Side-chain edits in a minibinder against a Janthinobacterium protein

The target was the toxin co-regulated pilus biosynthesis protein Q C-terminal domain-containing protein from Janthinobacterium.

Target sequence: MKPLALLAFSIAGMAMQYAAAAPVVSVSCPQAAPSTWNRPTARLDSVRVLSYPANQPPVDGGALPILAPIREWTSAGTLYQRWDINFDAPRYLFQVDCLYAGTERYLRLDLPGIKQCIAAIQQRTKMVRFQCK

Starting binder sequence: GVEAAIREILEDEPGFEEAFEWFEEKKRQLLEEVRDDPGITIGDIDPKAARIVFLLFRRAGYPGGTLEAHEHYQEILRLLTLEAREVYREARQ

Modelled complex:
């Protein structure tokens, strides 16, 4: 009988489109330094989270606008640090510096739309992981 | 200086007097460490200052979670960091 099958496909397609969630924004520091640094053994060593007005970016030699973690705790030999960026700050930028052992170079990543970051630092190995979402 | 800015922002908070006394001691310890410890590098200063300022606001009972609170935090952090960096540079001339 009819083109009802065609309508059904169209409805299913629209329903999937309307049900699609916005992409989840996530950011993490890579464990290895960028390959362009020619430091193949450098590993993520620490992080610093930055927060500043968009019209006052950090300048060379100036104070870094570091945001301290709001919580720290230890669980099963791992030190955790948490940052919350869950307030309305439309004129502020948030970033993380990924710091690597053996070099003063750093990777600076933007944290757009991020609400929370967590660092996990294994106390025995000094392994660092950093993730934001 | 940083103490004057702290008073302007925090002096009406219920925990201010204790928090300010605590801050003065922590600032003294920070500047002494920065001046005297040969293991301290310029890159150690800003995170140490950030920890002190964060704890100052908590001790004073200053409410967080607003843009205004964040701006006040960053102002105090900038002042303390610049003072500590100056002590570092002077000690290593």
């Amino acid at each position: 009988m009819k083109p009802l099958a065609l309508l059904a496909f169209s409805i299913a397609g629209m329903a999937m489109q309307y049900a699609a969630a916005a992409p989840v924004v996530s950011v993490s520091c890579p464990q290895a330094a960028p390959s362009t640094w020619n430091r193949p053994t450098a590993r993520l060593d620490s992080v610093r989270v930055l927060s500043y007005p968009a019209n006052q970016p950090p300048v060379d030699g100036g104070a870094l606008p570091i945001l301290a973690p709001i919580r720290e705790w230890t669980s099963a030999g791992t030190l955790y640090q948490r940052w919350d960026i869950n307030f309305d700050a439309p004129r502020y930028l948030f970033q993380v510096d990924c710091l690597y052992a053996g070099t003063e170079r750093y990777l600076r990543l933007d944290l757009p739309g991020i609400k929370q970051c967590i660092a996990a630092i294994q106390q025995r190995t000094k392994m660092v992981r950093f993730q934001c979402k | 200086g940083v103490e004057a800015a702290i008073r302007e922002i925090l002096e009406d908070e219920p925990g201010f007097e204790e928090a300010f006394e605590w801050f003065e001691e922590k600032k003294r310890q920070l500047l002494e460490e920065v001046r005297d410890d040969p293991g301290i590098t310029i890159g150690d200063i800003d995170p140490k200052a950030a920890r002190i300022v964060f704890l100052l606001f908590r001790r004073a009972g200053y409410p967080g979670g607003t843009l205004e609170a964040h701006e006040h935090y960053q102002e105090i952090l900038r002042l303390l960091t610049l003072e500590a960096r100056e002590v570092y540079r002077e000690a290593r001339q």

All structures and effects on binding described here were inferred by computation, and none was measured.

The first mutant carried His70Gln in helix 4 of the binder. The starting design could not be placed reliably on the target, so the histidine's contacts were unknown. Predicted affinity was higher, and the mutant became the working design. Gln70 hydrogen-bonded to the backbone of target Ile66 and lay against target Leu67 and Phe87. A flexible amide probably reached the backbone more easily than a histidine ring.

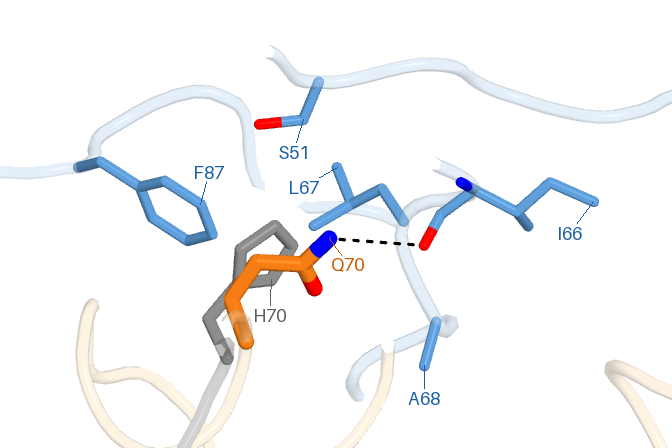
His70Gln near target Ile66, Leu67 and Phe87, with the old binder laid onto the new pose, the old side chain gray, the new one orange and target residues blue. Here and below, any dashes link polar atoms that lie close in one sampled model; the text counts only contacts that most of the models share.

Asp46Tyr, in helix 3, replaced a residue that formed a salt bridge with target Arg48 and touched target Ile66. It was predicted to impair binding severely. No dependable binding mode remained, plausibly because the charge pair was lost and a bulky ring had to be accommodated.

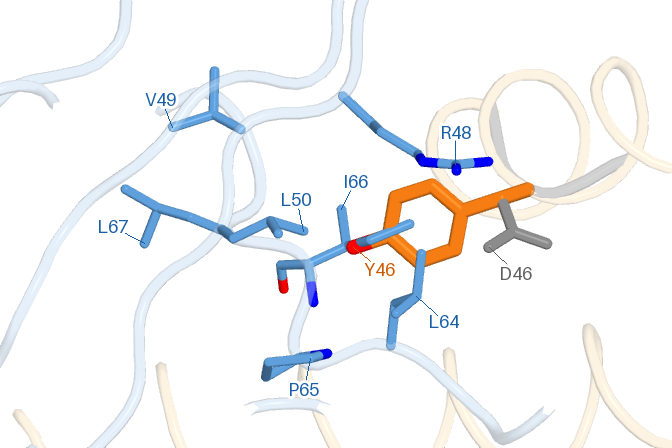
Asp46Tyr laid onto the earlier pose, near target Arg48 and Ile66.

Binder Arg51, also in helix 3, formed a salt bridge with Glu72 on a target strand. Arg51His was predicted to be harmless but offered no gain and was not kept. The histidine hydrogen-bonded to the same glutamate and rested against it, which apparently compensated for the salt bridge.

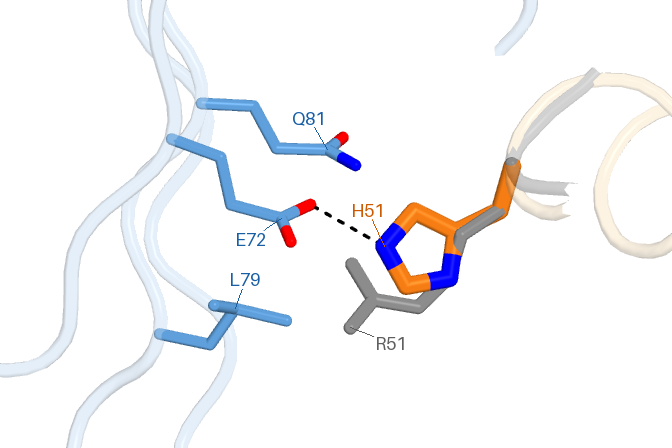
Arg51His beside target Glu72, Leu79 and Gln81.

Gln70Asp placed an acid where glutamine had met target Ile66, Leu67 and Phe87. Predicted affinity was much lower, and the binder's position became uncertain. Aspartate is shorter and cannot donate a hydrogen bond, and its charge may have been unwelcome beside nonpolar side chains.

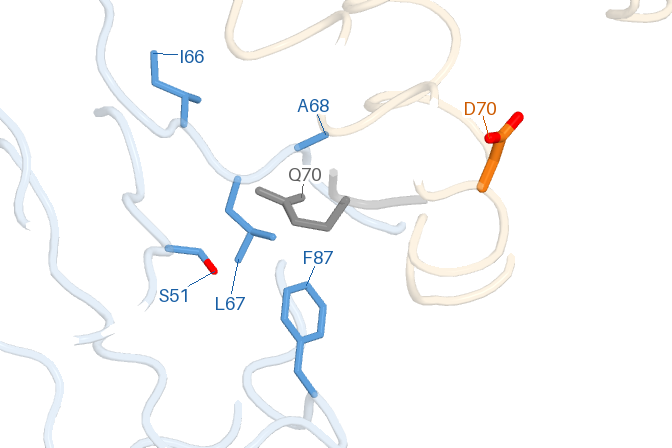
Gln70Asp laid onto the earlier pose, near target Ile66, Leu67 and Phe87.

Arg51Lys substituted another basic residue for the partner of target Glu72. This was predicted to be very harmful, and the complex had no well-defined arrangement. Given that histidine was tolerated, the geometry of the hydrogen-bond donor may have mattered more than positive charge alone.

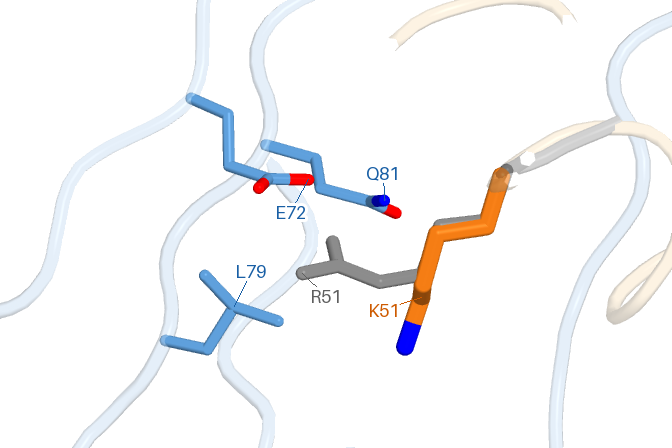
Arg51Lys laid onto the earlier pose, near target Glu72 and Gln81.

The next mutant combined Thr66Ile, in a binder loop, with Gln74Thr in helix 4. Thr66 only grazed target Phe87, whereas Gln74 hydrogen-bonded to the backbone of target Ser51, Pro65 and Ile66 and lay against the latter two. Together the edits were predicted to impair binding greatly, and no contacts could be assigned with confidence. Threonine was probably too short to replace the glutamine's bonds, although either edit could have caused the loss.

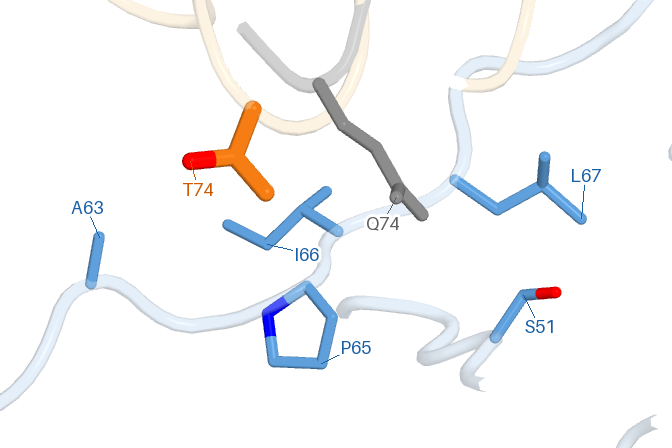
Gln74Thr near target Ser51, Pro65 and Ile66.

Gln74Tyr changed only the glutamine that bonded to those three target backbone positions. Predicted affinity was lower, with no trustworthy placement of the binder. An amide can donate and accept several hydrogen bonds in a small space, a pattern that a large phenol ring presumably could not reproduce.

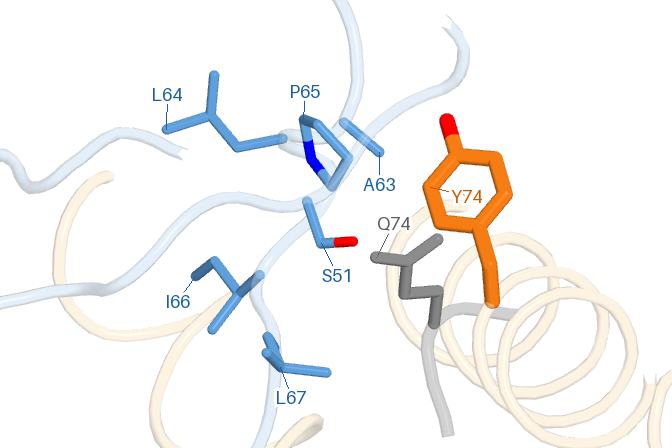
Gln74Tyr beside target Ser51, Pro65 and Ile66.

Asp46Met exchanged the partner of target Arg48 for a flexible, nonpolar residue. The edit was predicted to be very harmful and left no reliable pose. Since methionine, like tyrosine, fared very poorly, the missing carboxylate seemed a likelier cause than ring bulk alone.

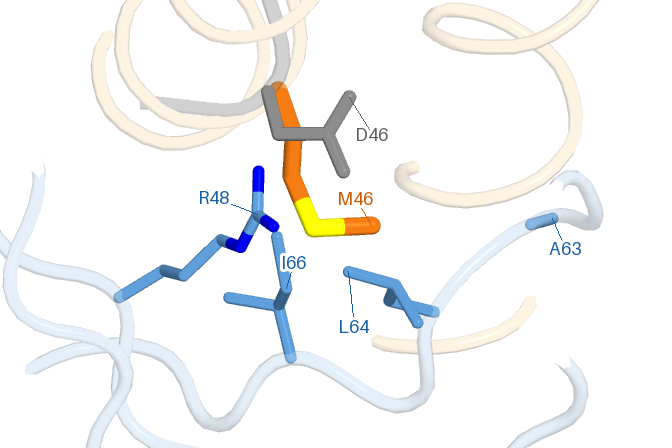
Asp46Met laid onto the earlier pose, near target Arg48 and Ile66.

Gln70Leu put a hydrocarbon of similar size in place of the amide that bonded to target Ile66 and touched Leu67 and Phe87. The mutant had far lower predicted affinity, and its binding mode was unresolved. Leucine might have suited the nonpolar neighbours, but like aspartate it offered no side-chain donor to the target backbone.

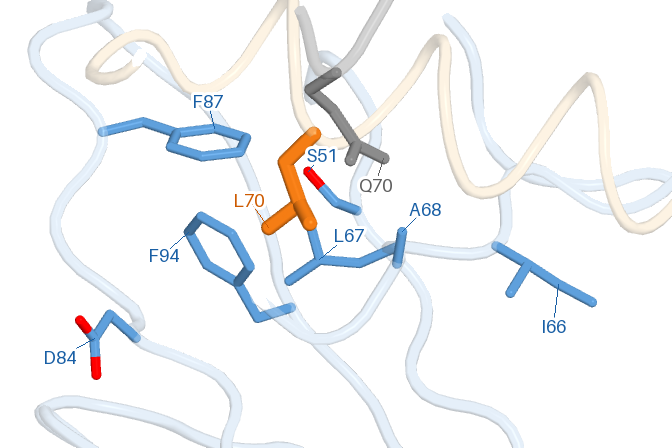
Gln70Leu laid onto the earlier pose, near target Ile66, Leu67 and Phe87.

Arg51Pro and Leu77Lys were made together, replacing the salt-bridge partner of target Glu72 and a helix 4 leucine that rested on target Ile66. The pair was predicted to impair binding severely, and the binder found no settled position. Proline could have distorted helix 3, and lysine brought a charge to a nonpolar contact, but the two effects could not be separated.

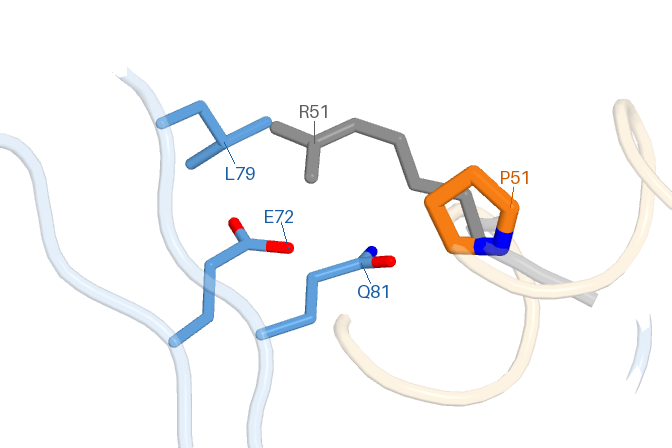
Arg51Pro laid onto the earlier pose, near target Glu72, Leu79 and Gln81.

With Arg51Phe, an aromatic ring took the place of the arginine paired with target Glu72. Predicted affinity was much lower, and the interface could not be modelled reliably. The contrast with histidine suggested that a flat side chain was insufficient here unless it could also hydrogen-bond to the glutamate.

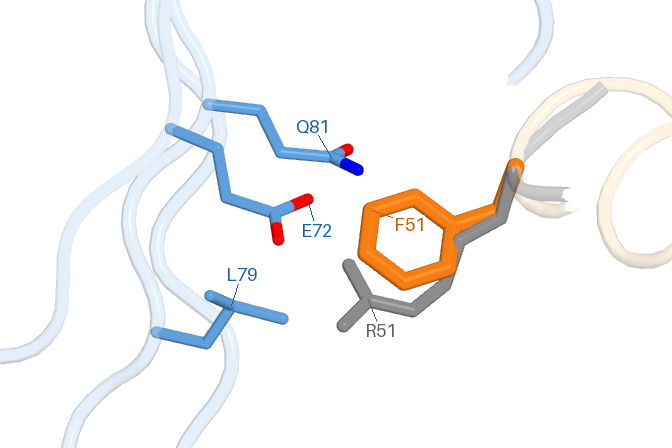
Arg51Phe laid onto the earlier pose, near target Glu72, Leu79 and Gln81.

Phe54Leu and Tyr73Phe altered two aromatic residues of the binder. Phe54, in helix 3, lay against target Pro69, Arg71 and Glu72, while Tyr73, in helix 4, touched target Ala68. The combination was predicted to be harmful and left the pose in doubt. A smaller packing surface at position 54, the missing hydroxyl at position 73, or both may have been responsible.

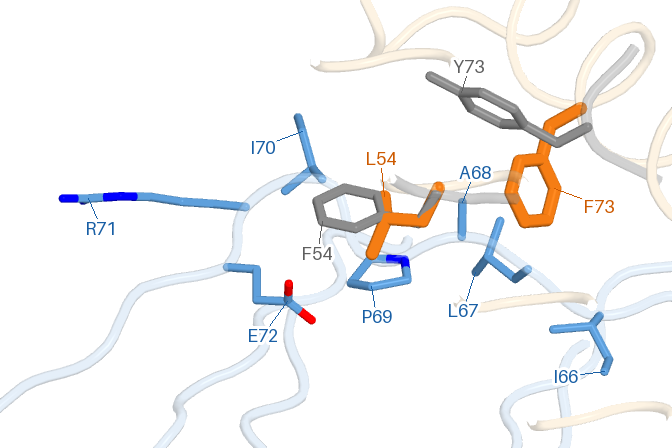
Phe54Leu and Tyr73Phe near target Ala68, Pro69, Arg71 and Glu72.

Phe54Met alone replaced the ring that met target Pro69, Arg71 and Glu72. Predicted affinity was essentially unchanged, and the working design kept its phenylalanine. Methionine still touched target Pro69 and Glu72. Binder Asp46 and Arg51 gained packing against their salt-bridge partners, while Gln70 and Gln74 lost their bonds to target Ile66, and Gln74 its packing on target Pro65. These gains and losses may have roughly cancelled.

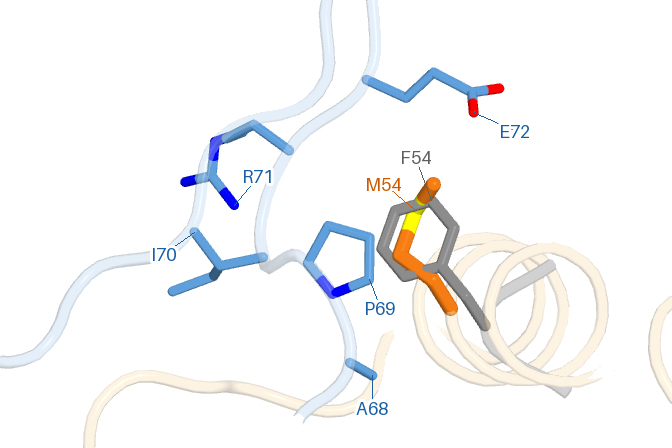
Phe54Met beside target Pro69, Arg71 and Glu72.

Another mutant paired Gly64Leu, in a binder loop, with Arg78Lys in helix 4. The glycine had only brushed target Ile70, and the arginine lay against target Ala63. The edits were predicted to improve binding greatly, and both entered the working design. Leu64 made light contact with target Ala68, Pro69 and Ile70, and Lys78 stayed on Ala63. Binder Arg85 gained a hydrogen bond to the backbone of target Gly61. Gln70 now packed against target Ala68 but lost its bond to Ile66 and its contact with Phe87, and binder Phe54 no longer touched target Arg71. The new side chains' modest contacts did not explain so large a gain, which may have reflected a shift in how the binder sat and could not be credited to either edit alone.

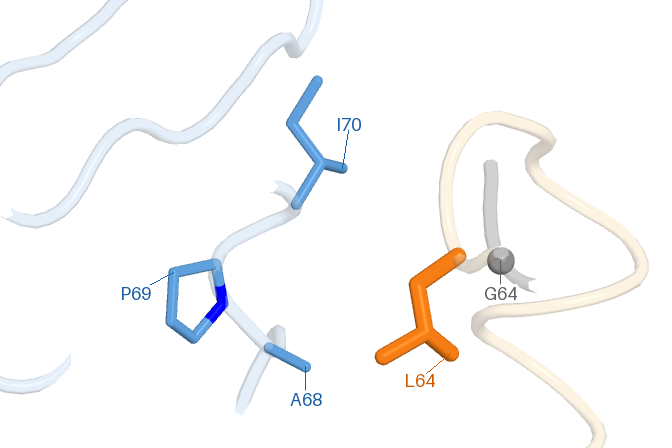
Gly64Leu near target Ala68, Pro69 and Ile70.

Thr66Val swapped a hydroxyl for a methyl group in the binder loop residue that skimmed target Phe87. This was predicted to be very harmful, and no dependable pose emerged. The faint target contact did not account for the result. The hydroxyl, also absent from the earlier mutant carrying Thr66Ile, may have stabilised the binder's own loop ahead of helix 4.

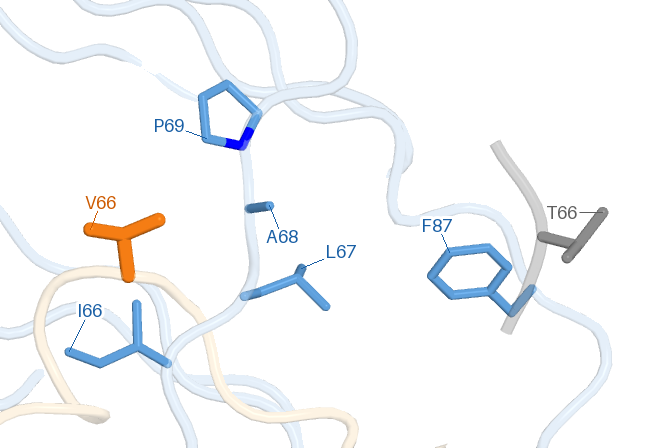
Thr66Val laid onto the earlier pose, near target Ala68 and Phe87.

Pro47Leu changed a helix 3 residue that had no consistent contact with the target. It was predicted to be helpful and was added to the working design. Leu47 packed against Arg48 and Leu99 on the target's strands, while binder Thr41 reached target Glu104 and binder Leu82 reached target Ala63. The longer nonpolar side chain probably covered surface that proline had left open.

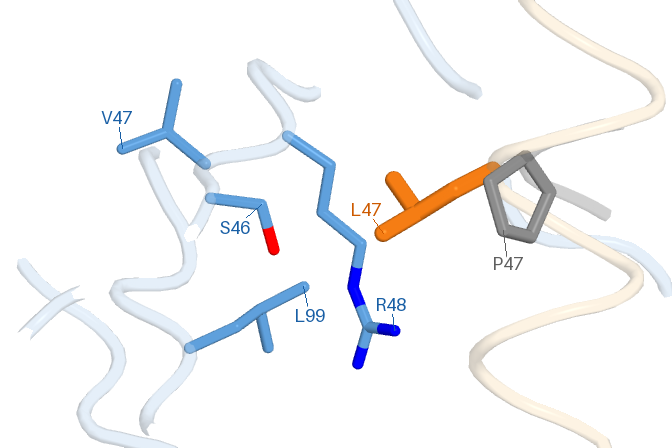
Pro47Leu beside target Arg48 and Leu99.

Gln70Asp was then combined with Leu82Gly, both in helix 4. In the working design, Gln70 touched target Leu67 and Ala68 and bonded to the Ala68 backbone, while Leu82 rested on target Ala63. Predicted affinity was lower. Asp70 touched only target Phe87, and Gly82 had no lasting contact. Binder Phe54 gained contact with target Ala68, but binder Glu71 lost its bond to target Tyr92, and Gln74 its bonds to target Ser51 and Pro65. The result agreed with the earlier aspartate mutant, although glycine may also have loosened the helix.

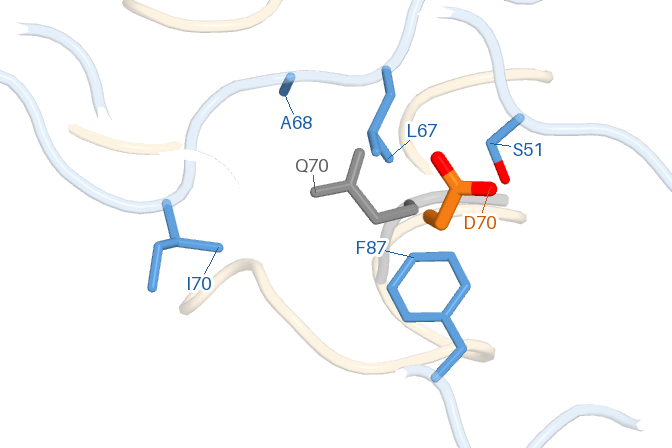
Gln70Asp near target Leu67, Ala68 and Phe87.

The best design overall carried His70Gln, Gly64Leu, Arg78Lys and Pro47Leu. Its predicted affinity was far higher than that of the start, and its interface was modelled with confidence.

Final binder sequence: GVEAAIREILEDEPGFEEAFEWFEEKKRQLLEEVRDDPGITIGDIDLKAARIVFLLFRRAGYPLGTLEAQEHYQEILKLLTLEAREVYREARQ

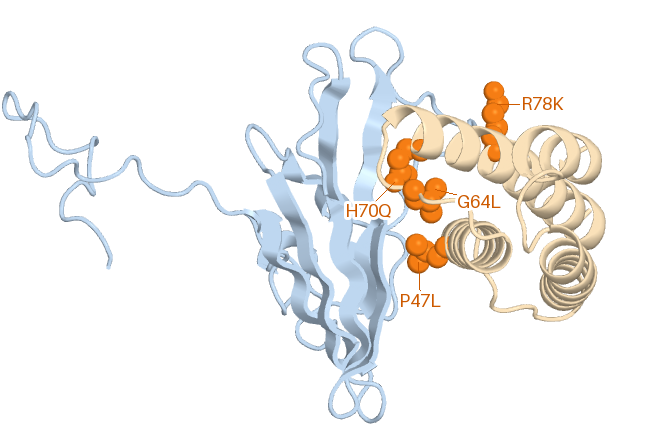
The final complex, with the target pale blue, the binder pale orange and the side chains that differ from the start as orange spheres.

Taken together, the predictions favored a binder whose helix 4 hydrogen-bonded to the backbone of the target loop from Gly61 to Pro69, through glutamines at positions 70 and 74 and an arginine at 85. Binder Ala50, Tyr73, Leu77, Lys78 and Leu82 packed along that loop, while binder Leu67 and Glu71 met target Tyr92. On helix 3, they favored leucine at 47 against target Arg48 and Leu99, arginine or histidine at 51 facing target Glu72, and phenylalanine or methionine at 54 over target Pro69. Binder Leu64 and Lys78 were supported only as a pair. The predictions also favored keeping binder Asp46 and Thr66, although neither was among the final design's steady contacts. They argued against nonpolar or aromatic replacements for the hydrogen-bonding residues, against an acid at position 70, and against assuming that conservative edits such as Arg51Lys or Thr66Val would be tolerated.